Designing a minibinder against a Campylobacter phage tail assembly protein

The site on this Campylobacter phage tail assembly protein posed a problem of mixed chemistry. Its helices displayed oily side chains among polar and charged ones, and the adjoining tail carried charges of both signs. A binder had to cover that surface while making up for the water it took from the polar groups.

The target sequence was: MKEIKIKDEIWQMHAPKVRTIKMADENGGSDMVKTIYMIAALCNKTQDEVENLEFKEFMSLQKALNDFLDVRAE

The starting minibinder, 94 residues long, was: MNRRELRELREMTAELESLVNRAAALEAEWIAAGGGSEEIKAAIEDTLLDAVAVMIRINMHQARNPPEESDREDVDRAKDLMQMAFDIVDRINA

Co-folded model of the target and the binder:
């Protein structure tokens, strides 16, 4: 689990499971739609809440997700 | 990875490389314009959002098709490109 500061909140992103990845694939849509789906699910937020984030906030969440998916980074 | 899986990774990595190179070129323009241009900054951000989508696709592909030792260079290249993109985010928001 990772904590990301979003404005005055702390969002908690949980580690993706294989099921999380599979569900995003089955949901379909563009790569961006799948990304938003995963971030929302892992943070226990709505897709609308993720879509309304500022760029740097979204990119912080994306970096956290990328770190989970890439165990060989760093 | 088998031959097909490795080709897929290389194609996605090339797509990511193109987007990161474009974002870097836009960043250079942003710096040359003094770092205050919101139009150039928005173009960088749009390009990086497209790059993020490709990163997720690459990471999902690697989760489904676990890399072997022989794939290390291809995996490391993709990771390097991902890091370059996040470094640009940090620089434009410093």
């Amino acid at each position: 689990m990772k904590e990301i500061k979003i404005k005055d909140e702390i969002w908690q992103m949980h580690a993706p499971k294989v099921r999380t990845i599979k569900m995003a694939d089955e949901n379909g849509g563009s790569d961006m739609v799948k990304t938003i789906y995963m971030i929302a699910a892992l943070c226990n937020k709505t897709q609308d809440e993720v879509e309304n984030l500022e760029f740097k906030e979204f990119m912080s969440l994306q970096k956290a997700l990328n770190d989970f998916l890439d165990v060989r980074a760093e | 990875m088998n031959r097909r899986e490795l080709r897929e990774l290389r194609e996605m990595t090339a797509e990511l490389e193109s987007l990161v190179n474009r974002a870097a070129a836009l960043e250079a323009e942003w710096i040359a314009a003094g770092g205050g241009s919101e139009e150039i900054k928005a173009a960088i951000e749009d390009t990086l959002l497209d790059a993020v989508a490709v990163m997720i696709r690459i990471n999902m592909h690697q989760a489904r098709n676990p890399p072997e030792e022989s794939d290390r260079e291809d995996v490391d290249r993709a990771k390097d490109l991902m890091q370059m993109a996040f470094d640009i985010v940090d620089r434009i928001n410093a």

At the outset, the binder's second helix ran from target F55 and F58 toward target D31 and D25, while its third helix lay against target M59, Q62 and N66 and reached D70 in the tail. Each new design was made from the best so far, the incumbent, and compared with it. All structures and outcomes here came from computer prediction, and none was measured in an experiment.

1. The first design swapped I to L at position 56 and K to R at position 79, and predicted binding was improved. On the second helix, residue 56 kept its contact with target T35 but exchanged Q62 and L65 for K34. On the third, arginine preserved the salt bridge to target D70 and stopped packing against target R72, though the two positive charges stayed close. Neither swap could be credited alone, and both were carried forward.

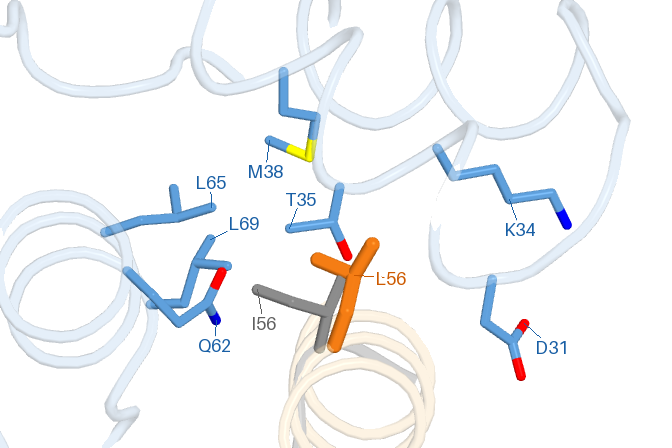
The I to L swap at position 56, with the old side chain gray, the new one orange, and target residues including K34, T35, Q62 and L65 blue. These views use one predicted model apiece and draw its polar contacts as dashes; a bond that most other predictions lack is treated as absent in the text.

2. Swapping N to A at position 59 and R to K at position 79 reduced predicted binding. Alanine, on the second helix, still touched target L69 but could not supply asparagine's hydrogen bond to target N66. Lysine lay against target D70, this time without a salt bridge. Either lost polar interaction could have been responsible, and the incumbent stood.

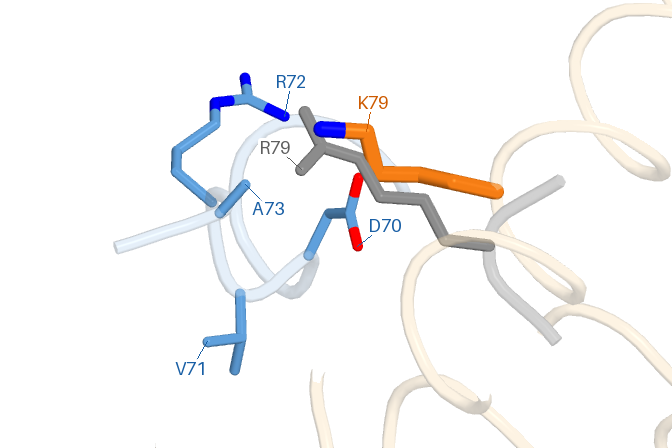
The R to K swap at position 79, beside target D70, V71, R72 and A73.

3. The pairing of E to Y at position 45 with D to W at position 76 was computed to be unfavorable. Tyrosine, on the second helix, met target F55 as glutamate had, and tryptophan, on the third, leaned on target R72, which aspartate had only grazed. However, binder L48 lost its contact with F55. The added bulk may have disturbed existing packing, and both swaps were dropped.

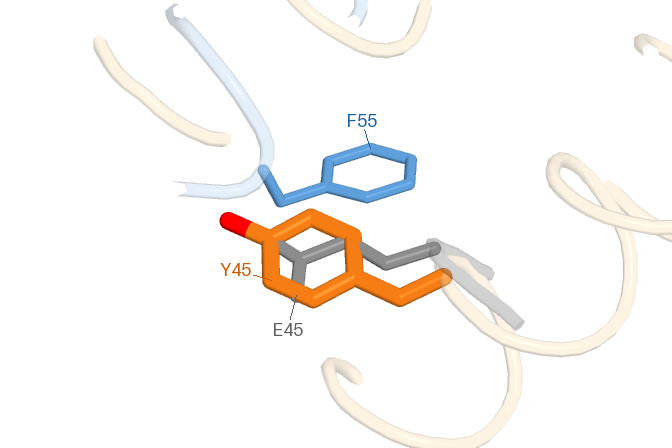
The E to Y swap at position 45, beside target F55.

4. With F to I at position 86, the design was predicted to bind worse. The phenylalanine had reached from the third helix across target M59, Q62, K63 and N66. Isoleucine could not be placed reliably, so its contacts were uncertain. A smaller, branched side chain plausibly could not cover the same stretch as a flat ring, and F86 stayed.

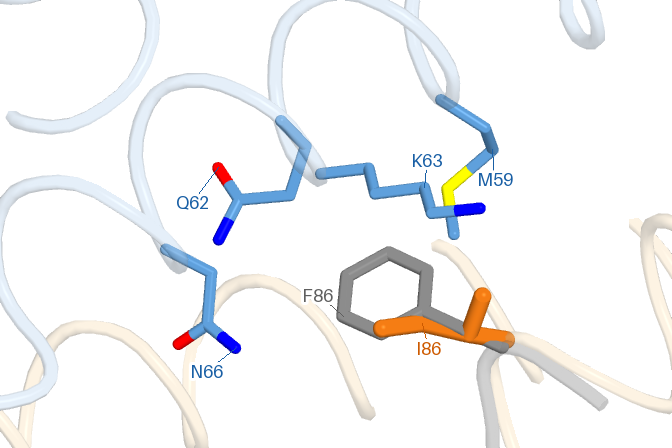
The F to I swap at position 86, facing target M59, Q62, K63 and N66.

5. A swap of A to H at position 63 was computed to be favorable. Near the end of the second helix, alanine had scarcely reached target I21, whereas histidine rested against it. The larger side chain probably covered hydrophobic surface that a methyl group had left open. H63 became part of the incumbent.

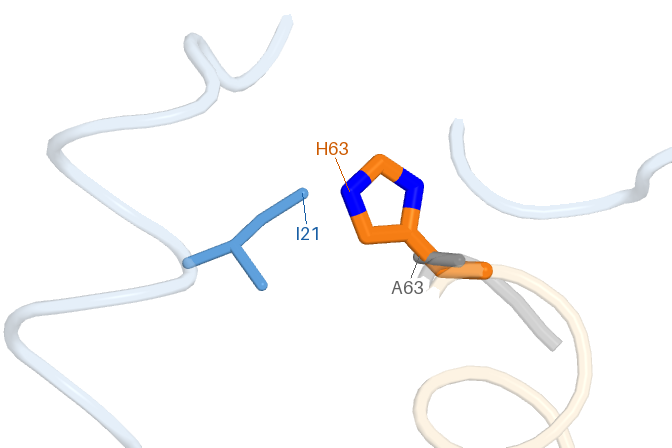
The A to H swap at position 63, beside target I21.

6. After a swap of E to D at position 45, predicted binding was reduced. Both acids touched target F55, so the contacts did not explain the difference. Aspartate's shorter reach or its weaker preference for helices might have mattered. The incumbent kept its glutamate.

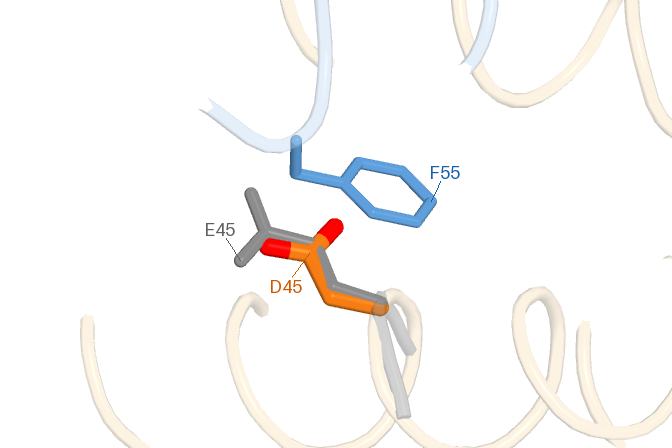
The E to D swap at position 45, next to target F55.

7. A design with N to K at position 59 and E to P at position 69 was predicted to bind better. Lysine gave up the hydrogen bond to target N66, but lay along N66 and L69 and formed a salt bridge with target D70. Proline, at the start of the third helix, met target E74, where glutamate had made no lasting contact. Nearby, binder P67 gained target A73, and binder R79 hydrogen-bonded to the backbone of target V71. Target R72 lost its contacts with binder V75 and D76, but also its closeness to the like charge of the binder's own R72. The tail seemed to have found a better fit, and both swaps were kept.

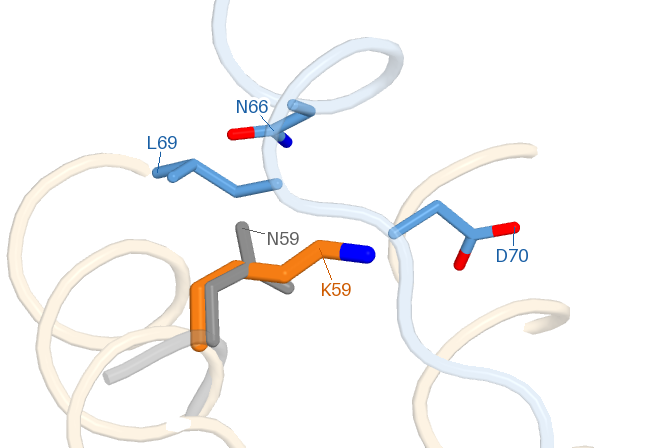
The N to K swap at position 59, with target N66, L69 and D70.

8. Swapping K to A at position 59 reduced predicted binding sharply. Alanine retained only target L69, losing the packing against N66 and the salt bridge to D70. This single swap suggested that lysine's long chain, its charged tip or both contributed substantially, and K59 remained.

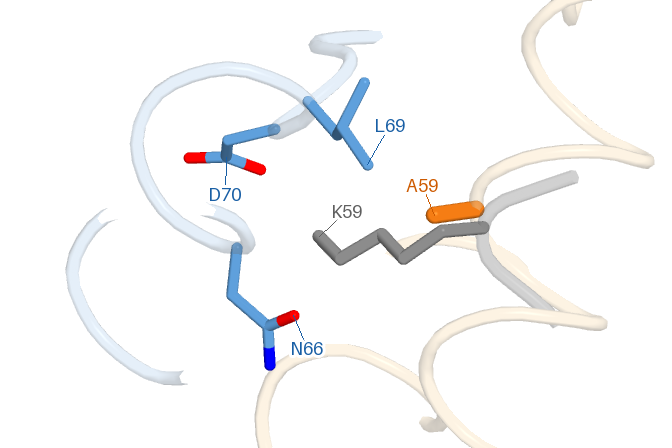
The K to A swap at position 59, with target N66, L69 and D70.

9. The swap of R to T at position 79 was computed to be strongly unfavorable. Arginine had held both the target D70 carboxylate and the V71 backbone, while threonine made no consistent contact with the target. Farther away, binder L49 lost target M32. Threonine was probably too short to secure the tail, and it offered D70 no opposite charge. The incumbent stood.

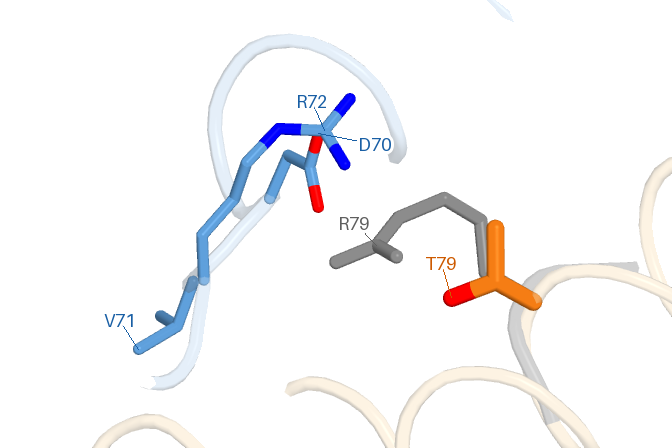
The R to T swap at position 79, near target D70, V71 and R72.

10. With L to V at position 49 and A to R at position 53, the design was predicted to bind far worse. On the second helix, leucine had spanned a hydrophobic patch of target M32, F55 and F58, of which valine reached only F55. Arginine kept alanine's contact with target D31 and added M32, but formed no salt bridge. Lost packing, crowding by arginine or both could have explained the result, and neither swap was retained.

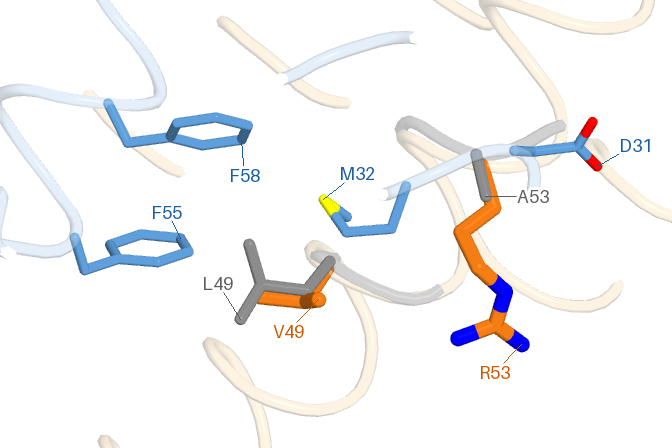
The swaps of L to V at position 49 and A to R at position 53, with target D31, M32, F55 and F58.

11. Combining K to A at position 59 with E to D at position 68 greatly reduced predicted binding. Alanine again kept target L69 and lost N66 and D70. In the binder's loop, glutamate had brushed target A73, and aspartate found no regular partner. The alanine swap had caused a large loss alone in design 8, so it probably accounted for much of this one. Both were discarded.

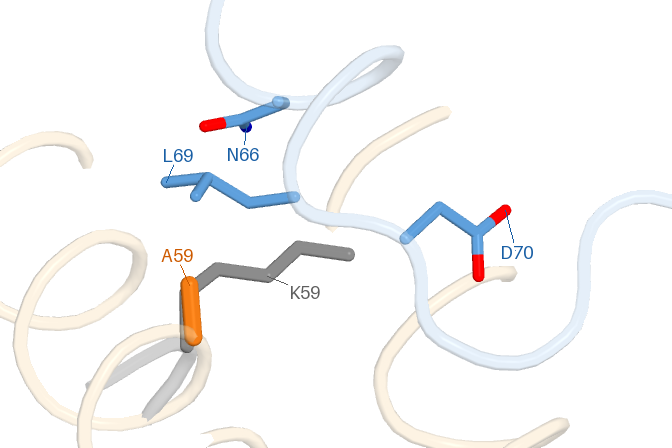
The K to A swap at position 59, facing target N66, L69 and D70.

12. Swapping L to W at position 56 greatly improved predicted binding. Leucine had touched target K34 and T35, and tryptophan kept these while reaching A24, D31, M38, L65 and L69. Its broad indole ring apparently filled a largely hydrophobic hollow between target helices that leucine had left partly empty. Binder K59 also gained a hydrogen bond to the backbone of target N66, and binder M60 reached target L69. Binder R57 stopped packing against target D31 but kept their salt bridge. This design became the incumbent.

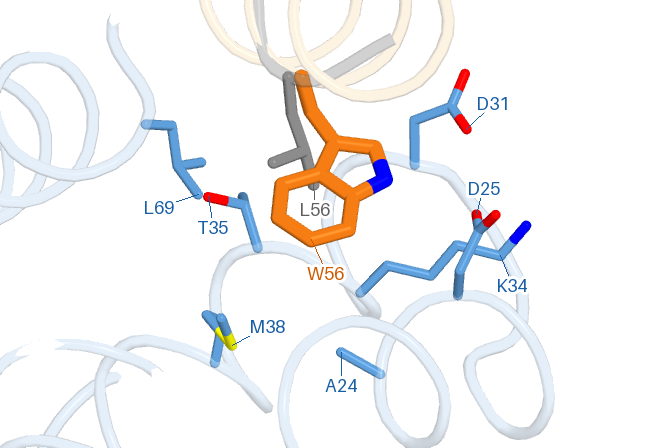
The L to W swap at position 56, among target A24, D25, D31, K34, T35, M38 and L69.

13. With K to H at position 59, predicted binding was essentially unchanged. Histidine still lay against target N66 and L69, and it replaced the salt bridge to D70 with a hydrogen bond, though the bond to the N66 backbone was lost. Neighboring contacts shifted both ways, with binder R79 trading its salt bridge to D70 for packing. Reach and a polar link to D70 seemed to suffice here, even without lysine's full charge. The incumbent kept K59.

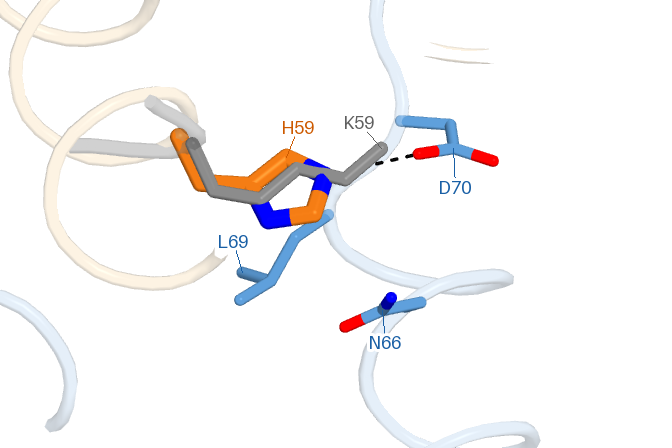
The K to H swap at position 59, beside target N66, L69 and D70.

14. The swaps of H to R at position 63 and E to M at position 68 were together computed to be about neutral. Arginine rested on target I21 as histidine had, and methionine, like glutamate, only skimmed target A73 and E74. Binder W56 lost target L65 without evident cost. Either large side chain at 63 seemed able to cover I21, and the incumbent stayed.

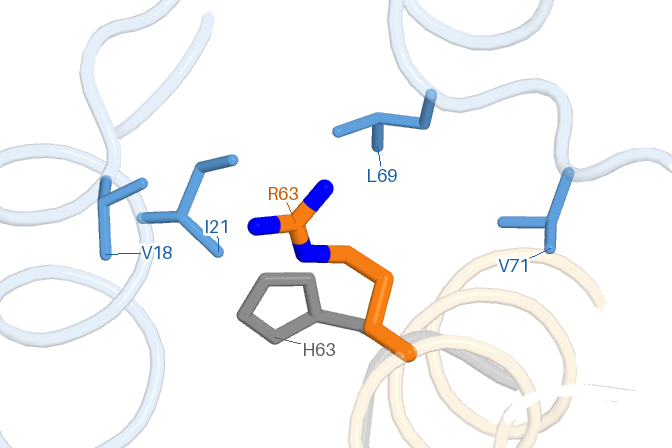
The H to R swap at position 63, with target V18, I21, L69 and V71.

15. A swap of R to H at position 64 left predicted binding about the same. At the end of the second helix, the salt bridge to target D25 became a hydrogen bond. Binder R79 gained packing against target D70, while binder M60 lost target L69. D25 apparently accepted either kind of polar partner, and R64 was retained.

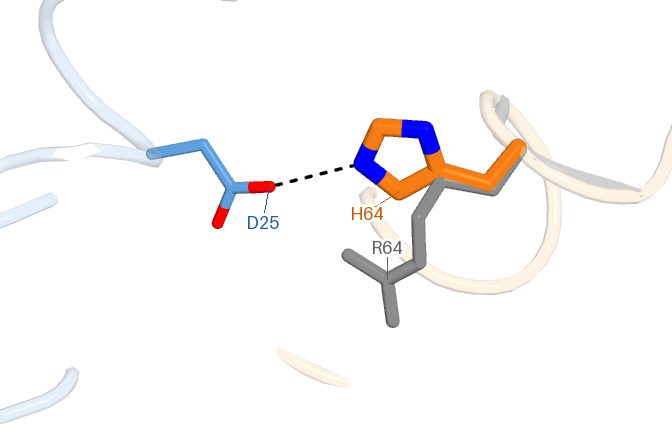
The R to H swap at position 64, beside target D25.

16. The design with N to V at position 93 was predicted to bind about as well as the incumbent. At the end of the third helix, both side chains leaned on target K56, which suggested that this peripheral contact did not depend on the amide. The swap was not carried forward.

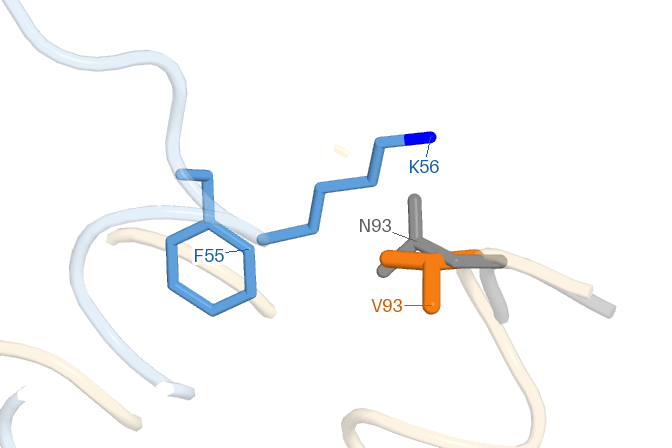
The N to V swap at position 93, near target F55 and K56.

17. Swapping R to F at position 57 was computed to be highly unfavorable. Arginine had formed a salt bridge from the second helix to target D31, which phenylalanine hardly reached. Binder W56 also lost target L65, but that had happened without penalty in designs 13 and 14. The likelier cause was that a nonpolar ring left the carboxylate without its partner, and R57 stayed.

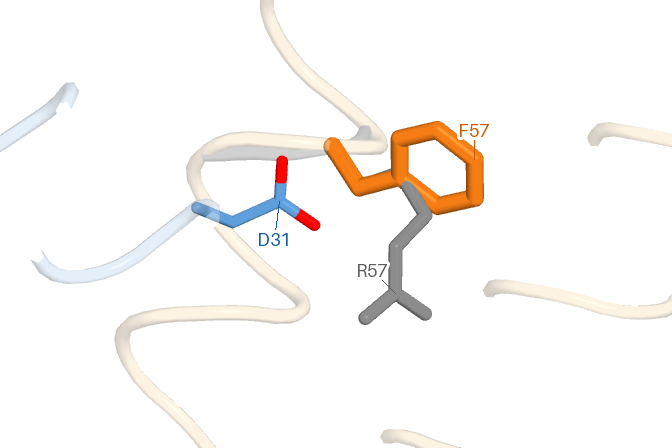
The R to F swap at position 57, beside target D31.

18. With A to N at position 53 and R to L at position 57, predicted binding was steeply reduced. Asparagine pressed against target D31 and M32, which alanine had only grazed, and hydrogen-bonded to the M32 backbone. Leucine touched D31 but could not replace the salt bridge. Binder W56 lost target L65 and L69, and binder M60 lost target D25. The result fit a need for an opposite charge beside D31, although asparagine's effect could not be separated. Neither swap was kept.

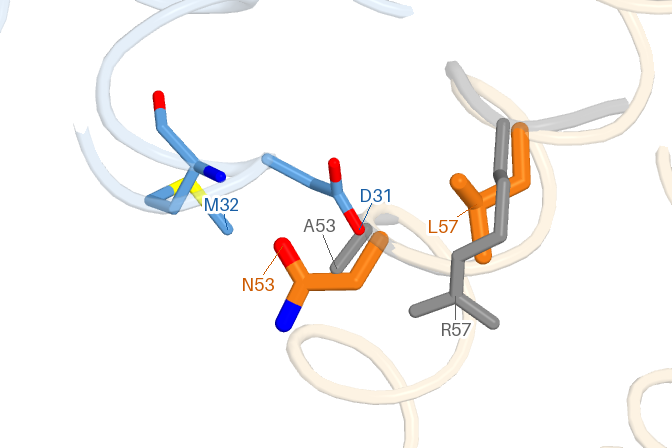
The swaps of A to N at position 53 and R to L at position 57, with target D31 and M32.

The best overall was design 12, which had a confidently modelled interface and was predicted to bind far better than the start. Its net swaps were I to W at position 56, N to K at position 59, A to H at position 63, E to P at position 69 and K to R at position 79.

Its sequence was: MNRRELRELREMTAELESLVNRAAALEAEWIAAGGGSEEIKAAIEDTLLDAVAVMWRIKMHQHRNPPEPSDREDVDRARDLMQMAFDIVDRINA

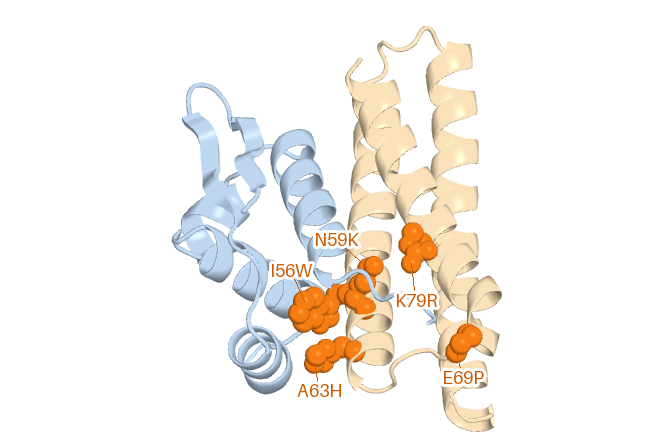
The whole final complex, with the target pale blue, the binder pale orange, and side chains that differ from the start as orange spheres.

What the predictions favored against this target was a packed center bordered by polar partners for its acids. The center called for a large aromatic at binder position 56, where tryptophan reached target A24, M38 and L69, and for the ring of binder F86 across target M59 to N66. Binder L49 and V52 covered the hydrophobic patch around target M32 and F58, and position 63 did well with a side chain long enough to meet target I21.

Among the acids, target D31 was best served by binder R57, and target D25 by arginine or histidine at 64. Target D70 was suited by lysine or histidine at 59 together with a long positive side chain at 79. Positions 68 and 93 appeared more permissive, while the separate value of binder P69 remained unknown. The predictions argued against short side chains at 59 and 79, nonpolar ones at 57, isoleucine at 86, aspartate at 45 and, less certainly, a smaller residue at 49.